The starting design is a 66-residue minibinder that lays two helices and an N-terminal loop against a mostly helical face of its target, a crossover junction endodeoxyribonuclease.

Target sequence: MTRVLSWDVGYATGGFSVVDFNNEGQLDLLYCENIITKSKGFTDKLVEYSLHFEQLLNKYSPTVFIYEEPIMKGQVGAKLNQVIGVMRCLAKKRNLIEKSYTPTEMKKIVTGNGGADKDDVIAAVQKIFPSRVFEKDENHAADSLGLLWCYTRNCNKL

Starting binder: QYPYPFDALSPETQRAVQFKKARMAANLKRLEEIEENGEGSEEEAAALIEENARIFVALLDILLSS

In silico complex, binder last:
């Protein structure tokens, strides 16, 4: 049994999921939520986000951390790279195994189309996890499960 | 307004928190300059990210222990 925490990168908005994954490819969804920070300013949003991450690490004790590989440049890219750097540092302190996937890579594996829109990703994830109903505004939570699905597919090929 | 009880922290702890936030903001500004105009090196950008991650972890340790 491997417990995986997956993260759709963000600081204003984002998503986390936690799943138990076994050798037979069975998935047990333990947590899946959109995150919307209430704090103002980048640093306080990052604190709020990081405290939530620490709570999930304490509660679930995962061994694998999956995140979205950033491809953005400029001021938005700098902030997201900082957020990823912080989260990776927190994950490293807990000796988590780390894997990342690009958005195009995730969309292709999850929907069959690397150019899929957010509604396509939600629909595909909904079929994989039928007991978790996703609203239209829960795309970050769905994306975090899409990233996790990529990991489970790659592990089956080892 | 704060995601943590800033006003409940001691004045010394409040100053430490504010100092760490100011250091992170300065490093983020430098990182933004590197990424926007391509000046600086990939090594400098990585070092800034690593430094800010270390500062931020220390900041969280203060907040979680208070």

The binder's second helix sets Phe56, Val57 and Leu60 against a largely nonpolar target patch that includes Val47, Leu51, Val86, Cys89 and Leu90. Its first helix runs past target Thr43 toward Gln75 and Ala78, while its loop sits by target Asp44. Every structure and shift in binding described here is predicted, not measured.

What happens with Phe56→Tyr and Leu59→Met in the second helix? Phe56 rests on target Leu46, Val47, Ser50 and Val86, while Leu59 only grazes Val47.

Result: The pair is computed to be unfavorable, and no reliable pose emerges. Burying a hydroxyl may be costly, though either change could be responsible.

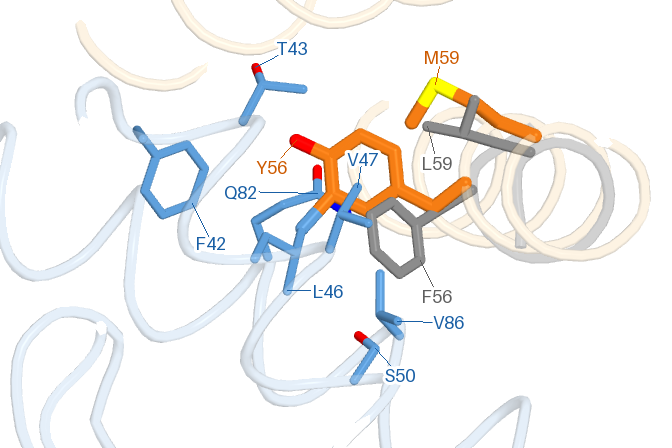
Phe56→Tyr and Leu59→Met near target Leu46, Val47 and Val86, with old side chains gray, new ones orange and target residues blue. These views use one predicted model apiece and draw its polar contacts as dashes; the discussion ignores those that don't recur across predictions.

How does Phe56→Arg fare alone, facing those same target residues?

Result: It is computed to be strongly unfavorable, with no dependable placement of the binder. This nonpolar site probably cannot compensate for burying a charge.

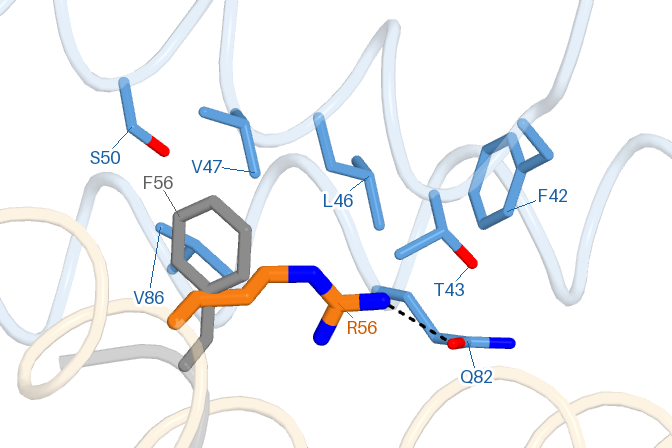
Phe56→Arg near target Leu46, Val47, Ser50 and Val86.

What about Pro3→Tyr in the loop, where proline touches target Ser39, Asp44, Val47 and Glu48?

Result: The change is computed to be neutral and is not kept. Tyrosine meets target Lys38 instead, and new contacts elsewhere, including binder Tyr2 with target His52, may offset the losses.

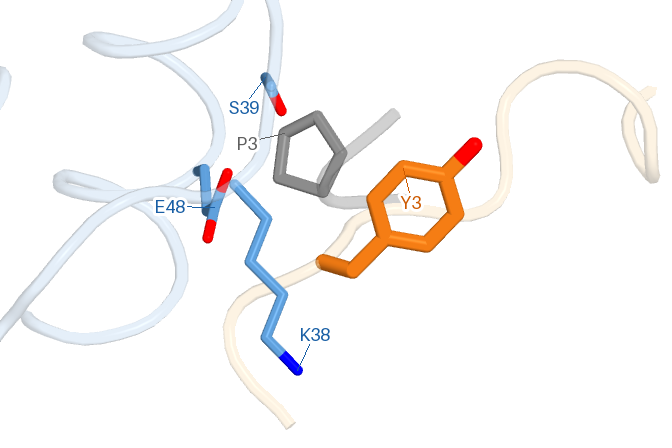
Pro3→Tyr near target Lys38, Ser39 and Glu48, with the old binder overlaid on the new pose.

Binder Val57 lies against target Cys89 and Lys93. What does Val57→Tyr do?

Result: The computed effect is unfavorable, and the pose is uncertain. The ring may be too large for the space valine occupies.

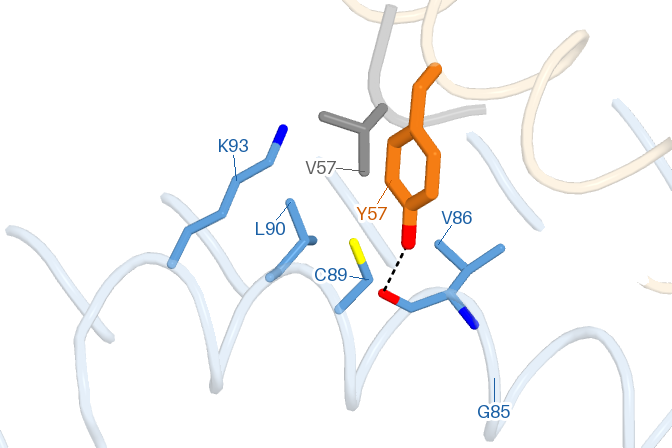
Val57→Tyr near target Cys89, Leu90 and Lys93.

Late in the first helix, Glu35 touches target Ala78 and hydrogen-bonds to its backbone and to Asn81. What follows from Glu35→Met?

Result: This is computed to be favorable, and the variant becomes the current lead. Methionine nestles against target Met72, Gly74, Gly77 and Ala78. Glycines leave the backbone accessible, and covering it with a flexible nonpolar chain may be worth more than the lost hydrogen bonds.

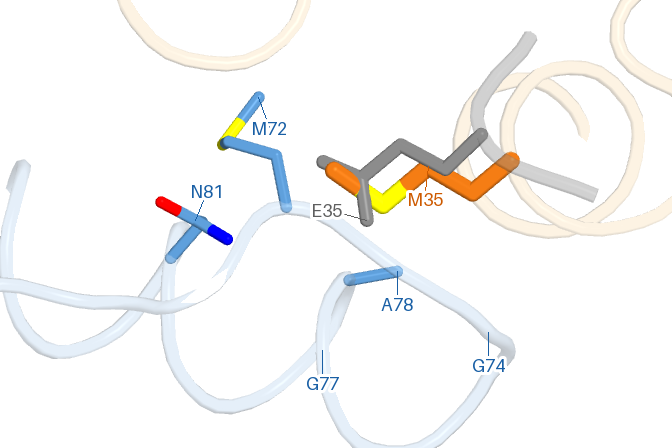
Glu35→Met near target Met72, Gly74, Gly77 and Ala78.

With Met35 in place, what do Leu31→Tyr and Leu64→Lys bring? These leucines touch target Ala78 and Leu51, respectively.

Result: The round is computed to be neutral, so the lead stands. Both contacts persist, Tyr31 hydrogen-bonds to target Asn81, and Lys64 forms a salt bridge with target Glu54. Such bonds may barely repay the cost of shedding water, and binder Pro3 and Met24 lose contacts.

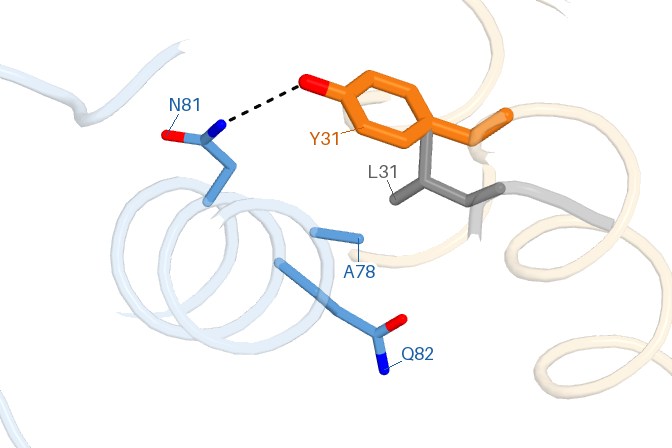
Leu31→Tyr near target Ala78, Asn81 and Gln82.

Binder Asn52 hydrogen-bonds to target Gln82, a turn from where Phe56 meets the nonpolar patch. What if Asn52→Leu accompanies Phe56→Tyr?

Result: Together they are computed to be strongly unfavorable, leaving no trustworthy pose. Leucine cannot make that hydrogen bond, which may compound any cost of the tyrosine.

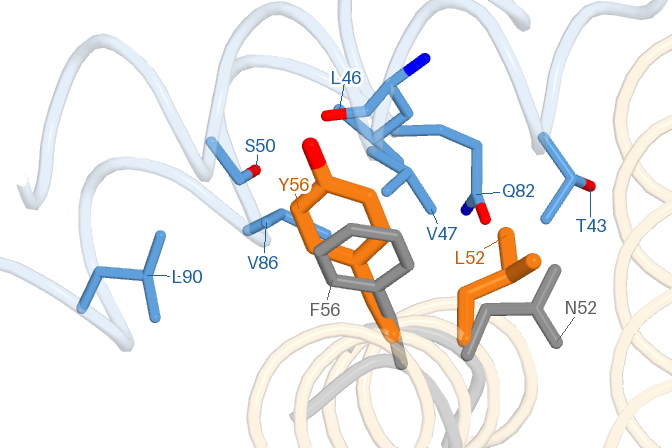
Asn52→Leu and Phe56→Tyr near target Val47, Gln82 and Val86, with the variant overlaid on the earlier pose.

In the first helix, Met24 touches target Thr43, while Glu32 touches target Gln75 and Ala78 and pairs with Lys79. How do Met24→Gly and Glu32→Gln fare?

Result: They are computed to be unfavorable. Gly24 only brushes target Gln82, and Gln32 keeps its packing without the salt bridge. Lost contacts and glycine's tendency to loosen helices could both contribute.

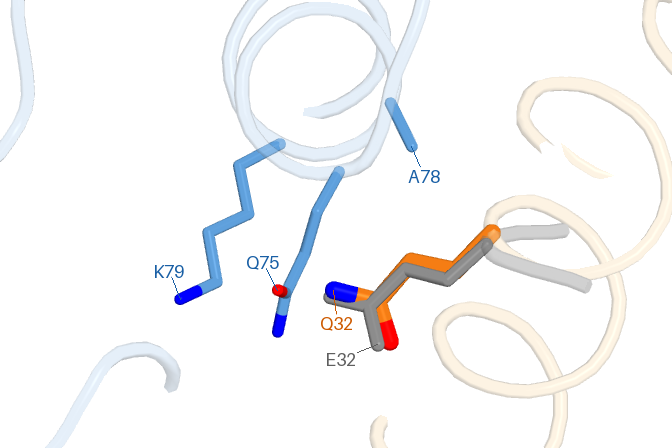
Glu32→Gln near target Gln75, Ala78 and Lys79.

What comes of Leu28→Trp with Val57→Tyr? Leu28 sits among target Phe42, Ala78 and Lys79, and Val57 against target Cys89 and Lys93.

Result: The computed outcome is strongly unfavorable, without a settled pose. Tyr57 is already a setback alone, and tryptophan may add crowding at a second site.

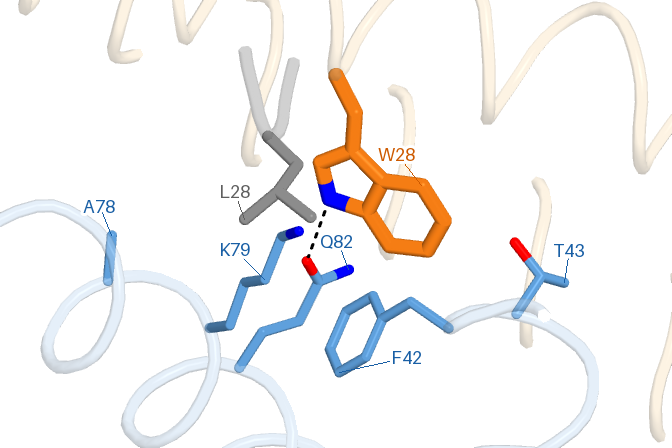
Leu28→Trp near target Phe42, Ala78 and Lys79.

Binder Met35 covers target Met72, Gly74, Gly77 and Ala78, and binder Ile49 touches target Asn81. What do Met35→Asn and Ile49→Asn do?

Result: This pair is computed to be unfavorable. Asn35 retains only target Gly74, and Asn49 hardly reaches target Gln82, suggesting that short polar side chains cover this surface poorly.

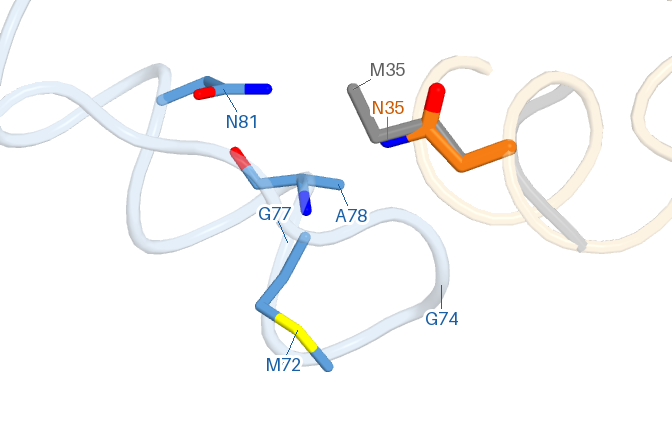
Met35→Asn near target Met72, Gly74, Gly77 and Ala78.

What of Tyr2→Leu and Glu36→Asp, where the old residues only skim target Asp44 and Gln75, respectively?

Result: The combination is computed to be unfavorable. Leu2 now rests on target His52 and Asp36 on target Gln75, so the contacts do not explain the decline.

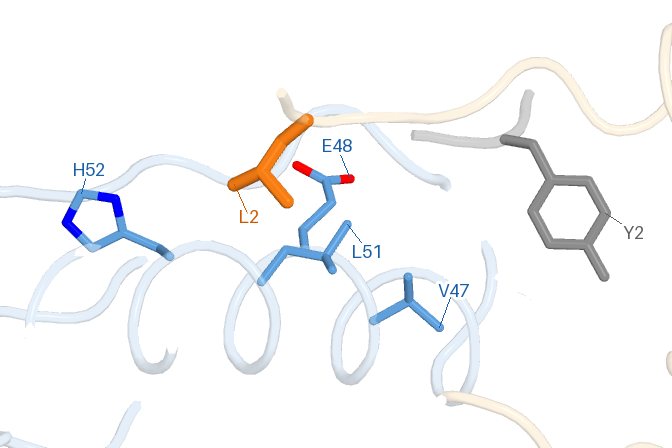
Tyr2→Leu near target Leu51 and His52, with the old binder overlaid on the new pose.

Binder Leu31 touches target Ala78, and binder Leu60 spans target Ser50, Leu51 and Leu90. How do Leu31→Gln and Leu60→Ile compare?

Result: Their effect is computed to be unfavorable. Gln31 hydrogen-bonds to target Gln82, while Ile60 trades target Leu90 for Val47. Branching close to the backbone may fit less well here, though neither change is tested alone.

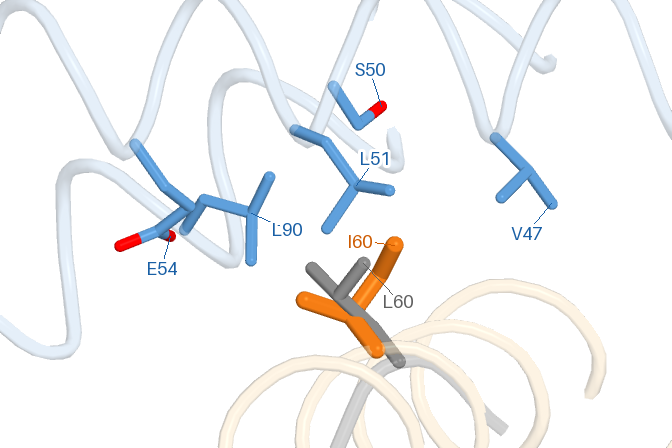
Leu60→Ile near target Val47, Ser50, Leu51 and Leu90.

And Ile49→Leu with Leu60→Val, replacing the residues against target Asn81 and against Ser50, Leu51 and Leu90?

Result: This round is computed to be strongly unfavorable, and the binder cannot be placed reliably. Valine may be too short to span its site, and the altered shape at position 49 may also matter.

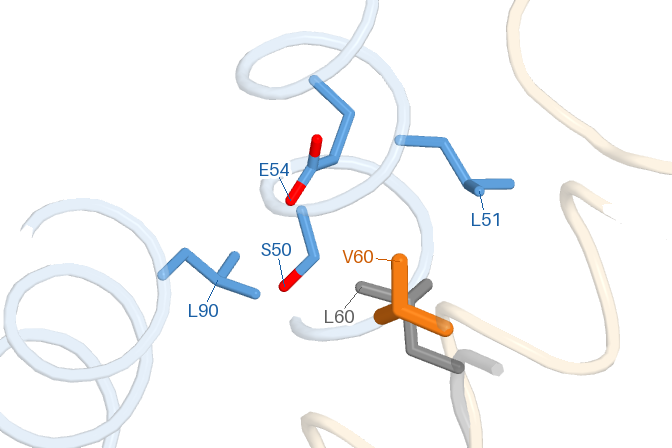
Leu60→Val near target Ser50, Leu51 and Leu90.

Near the binder's C-terminus, Leu63 leans on target Val47. What does Leu63→Val do?

Result: Predicted binding is essentially unchanged, and leucine stays. Valine touches target Leu51 instead, apparently exchanging one nonpolar contact for a comparable one.

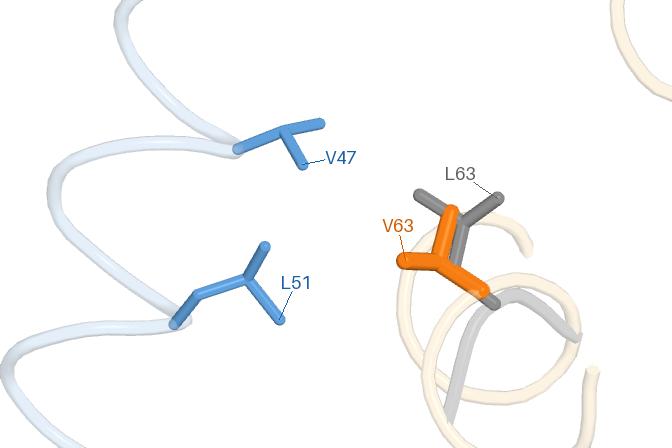
Leu63→Val near target Val47 and Leu51.

In the second helix, Glu51 has no lasting target contact, and Ala53 touches target Val86. What happens with Glu51→Ser and Ala53→Ile?

Result: The pair is computed to be favorable, and both join Met35 in the current lead. Ile53 covers target Gln82, Gly85 and Val86, while Ser51 still has no steady partner. Filling the space over a glycine is the likelier explanation, although the changes are not separated and other contacts shift too.

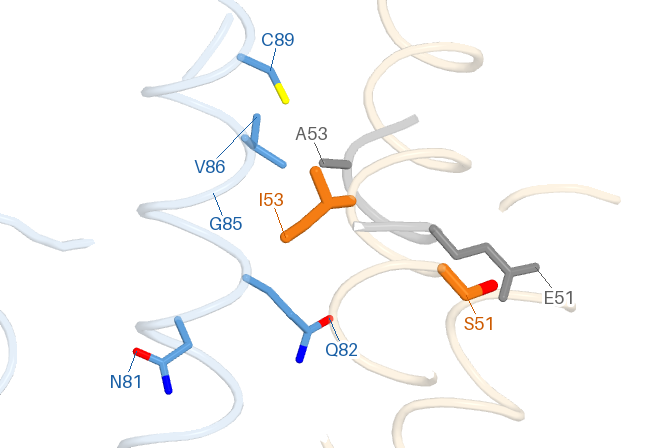
Ala53→Ile and Glu51→Ser, shown with target Gln82, Gly85 and Val86.

Binder Met35 now touches target Gly74 and Gln75, while Leu60 still meets target Ser50, Leu51 and Leu90. What follows from Met35→Asn and Leu60→Asp?

Result: These are computed to be strongly unfavorable. Asn35 keeps only target Gly74, and Asp60 hydrogen-bonds to target Ser50 but lies near Glu54. Repulsion between the two acids probably adds to the loss of nonpolar packing.

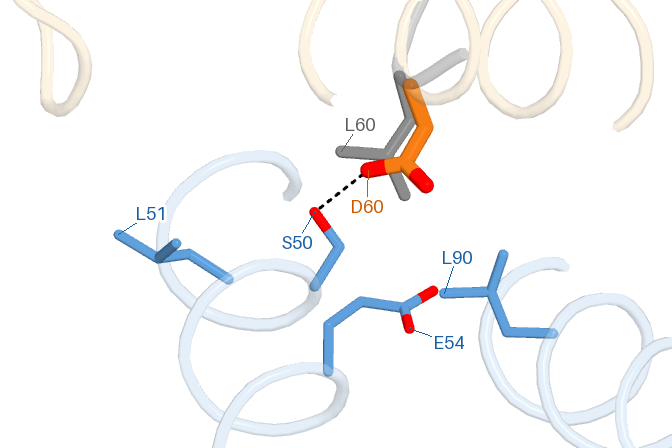
Leu60→Asp near target Ser50, Leu51, Glu54 and Leu90.

What about Tyr2→Lys with Leu60→Phe? In the current lead, Tyr2 hydrogen-bonds to target Gln55, and Leu60 has the same three neighbors.

Result: The changes are computed to be favorable, and both are carried forward. Lys2 forms a salt bridge with target Asp44. Phe60 keeps leucine's contacts and extends to target Glu54, although binder Leu64 loses its own. Charge pairing, broader packing or both may account for the gain.

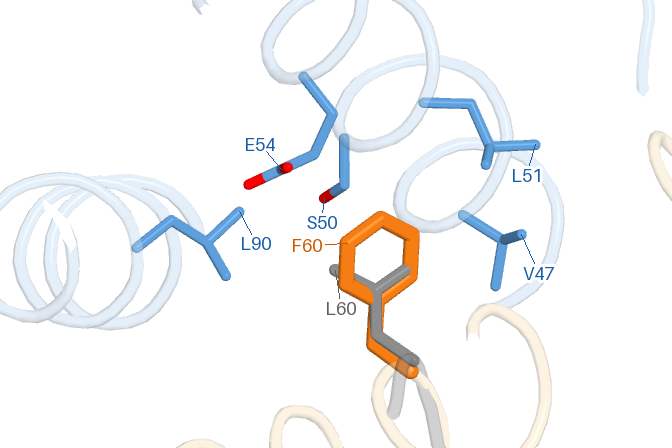
Leu60→Phe near target Ser50, Leu51, Glu54 and Leu90.

Binder Phe56 now contacts target Thr43, Leu46, Val47, Ser50 and Val86, while Leu59 grazes target Thr43. How do Phe56→Met and Leu59→Asn fare?

Result: The computed effect is strongly unfavorable, with no convincing pose. Methionine may not replace the ring's broad surface, and asparagine may weaken the helix.

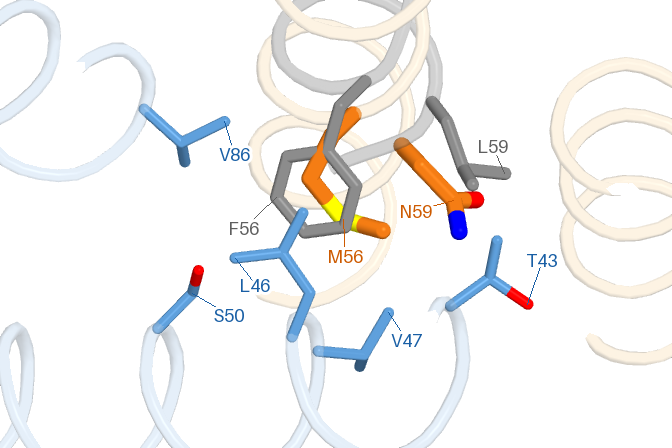
Phe56→Met and Leu59→Asn near target Thr43, Leu46, Val47 and Val86.

What does Leu63→Asp do where leucine rests on target Val47?

Result: It is computed to be strongly unfavorable. Asp63 finds no stable partner, and binder Lys2 and Pro3 lose contacts, including the salt bridge to target Asp44. Since valine is tolerated in an earlier lead, nonpolar character seems to matter more here than exact size.

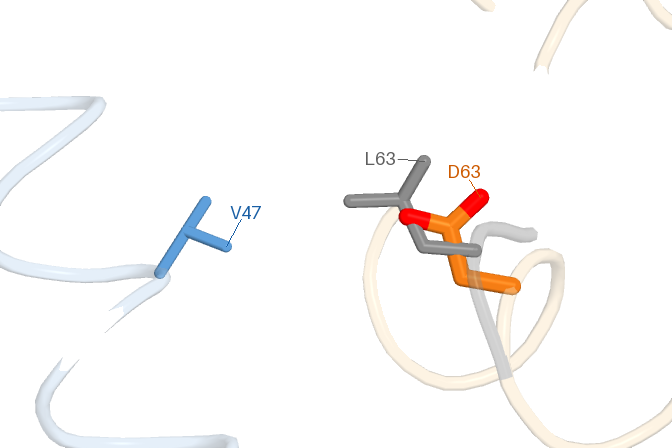
Leu63→Asp near target Val47.

The best design overall carries Tyr2→Lys, Glu35→Met, Glu51→Ser, Ala53→Ile and Leu60→Phe. It is computed to be far more favorable than the start, with a confidently modelled interface.

Final binder: QKPYPFDALSPETQRAVQFKKARMAANLKRLEEIMENGEGSEEEAAALIESNIRIFVALFDILLSS

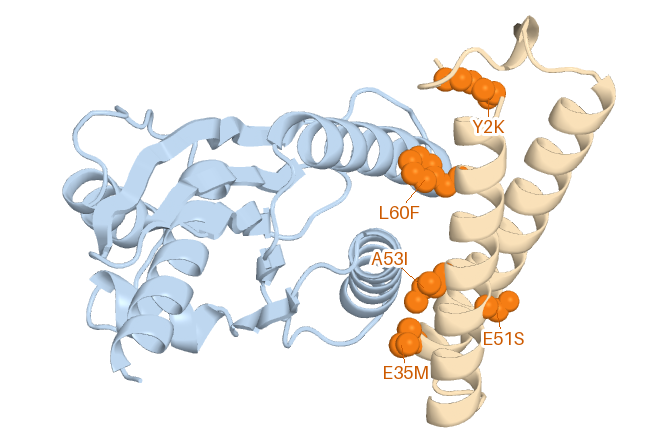
The final complex, with the target pale blue, the binder pale orange and side chains that differ from the start as orange spheres.

Against this target, the predictions favor a nonpolar face along the binder's second helix: isoleucine at 53 over target Gly85, phenylalanine at 56 between target Val47 and Val86, compact valine at 57, phenylalanine or leucine at 60 reaching target Leu90, and an aliphatic residue at 63. On the first helix, they favor methionine at 35 beside target Gly74. Polar partners border this core, with binder Lys2, Tyr4 and Lys21 at target Asp44 and binder Asn52 at target Gln82. The preferences at binder positions 2, 52, 53 and 60 rest on paired changes and are less certain, and positions 4 and 21 are untested.

The predictions argue against arginine at 56, aspartate at 63 and a bulky ring at 57. More tentatively, they disfavor tyrosine or methionine at 56, acidic or beta-branched residues at 60, and short polar side chains at 35 and 49.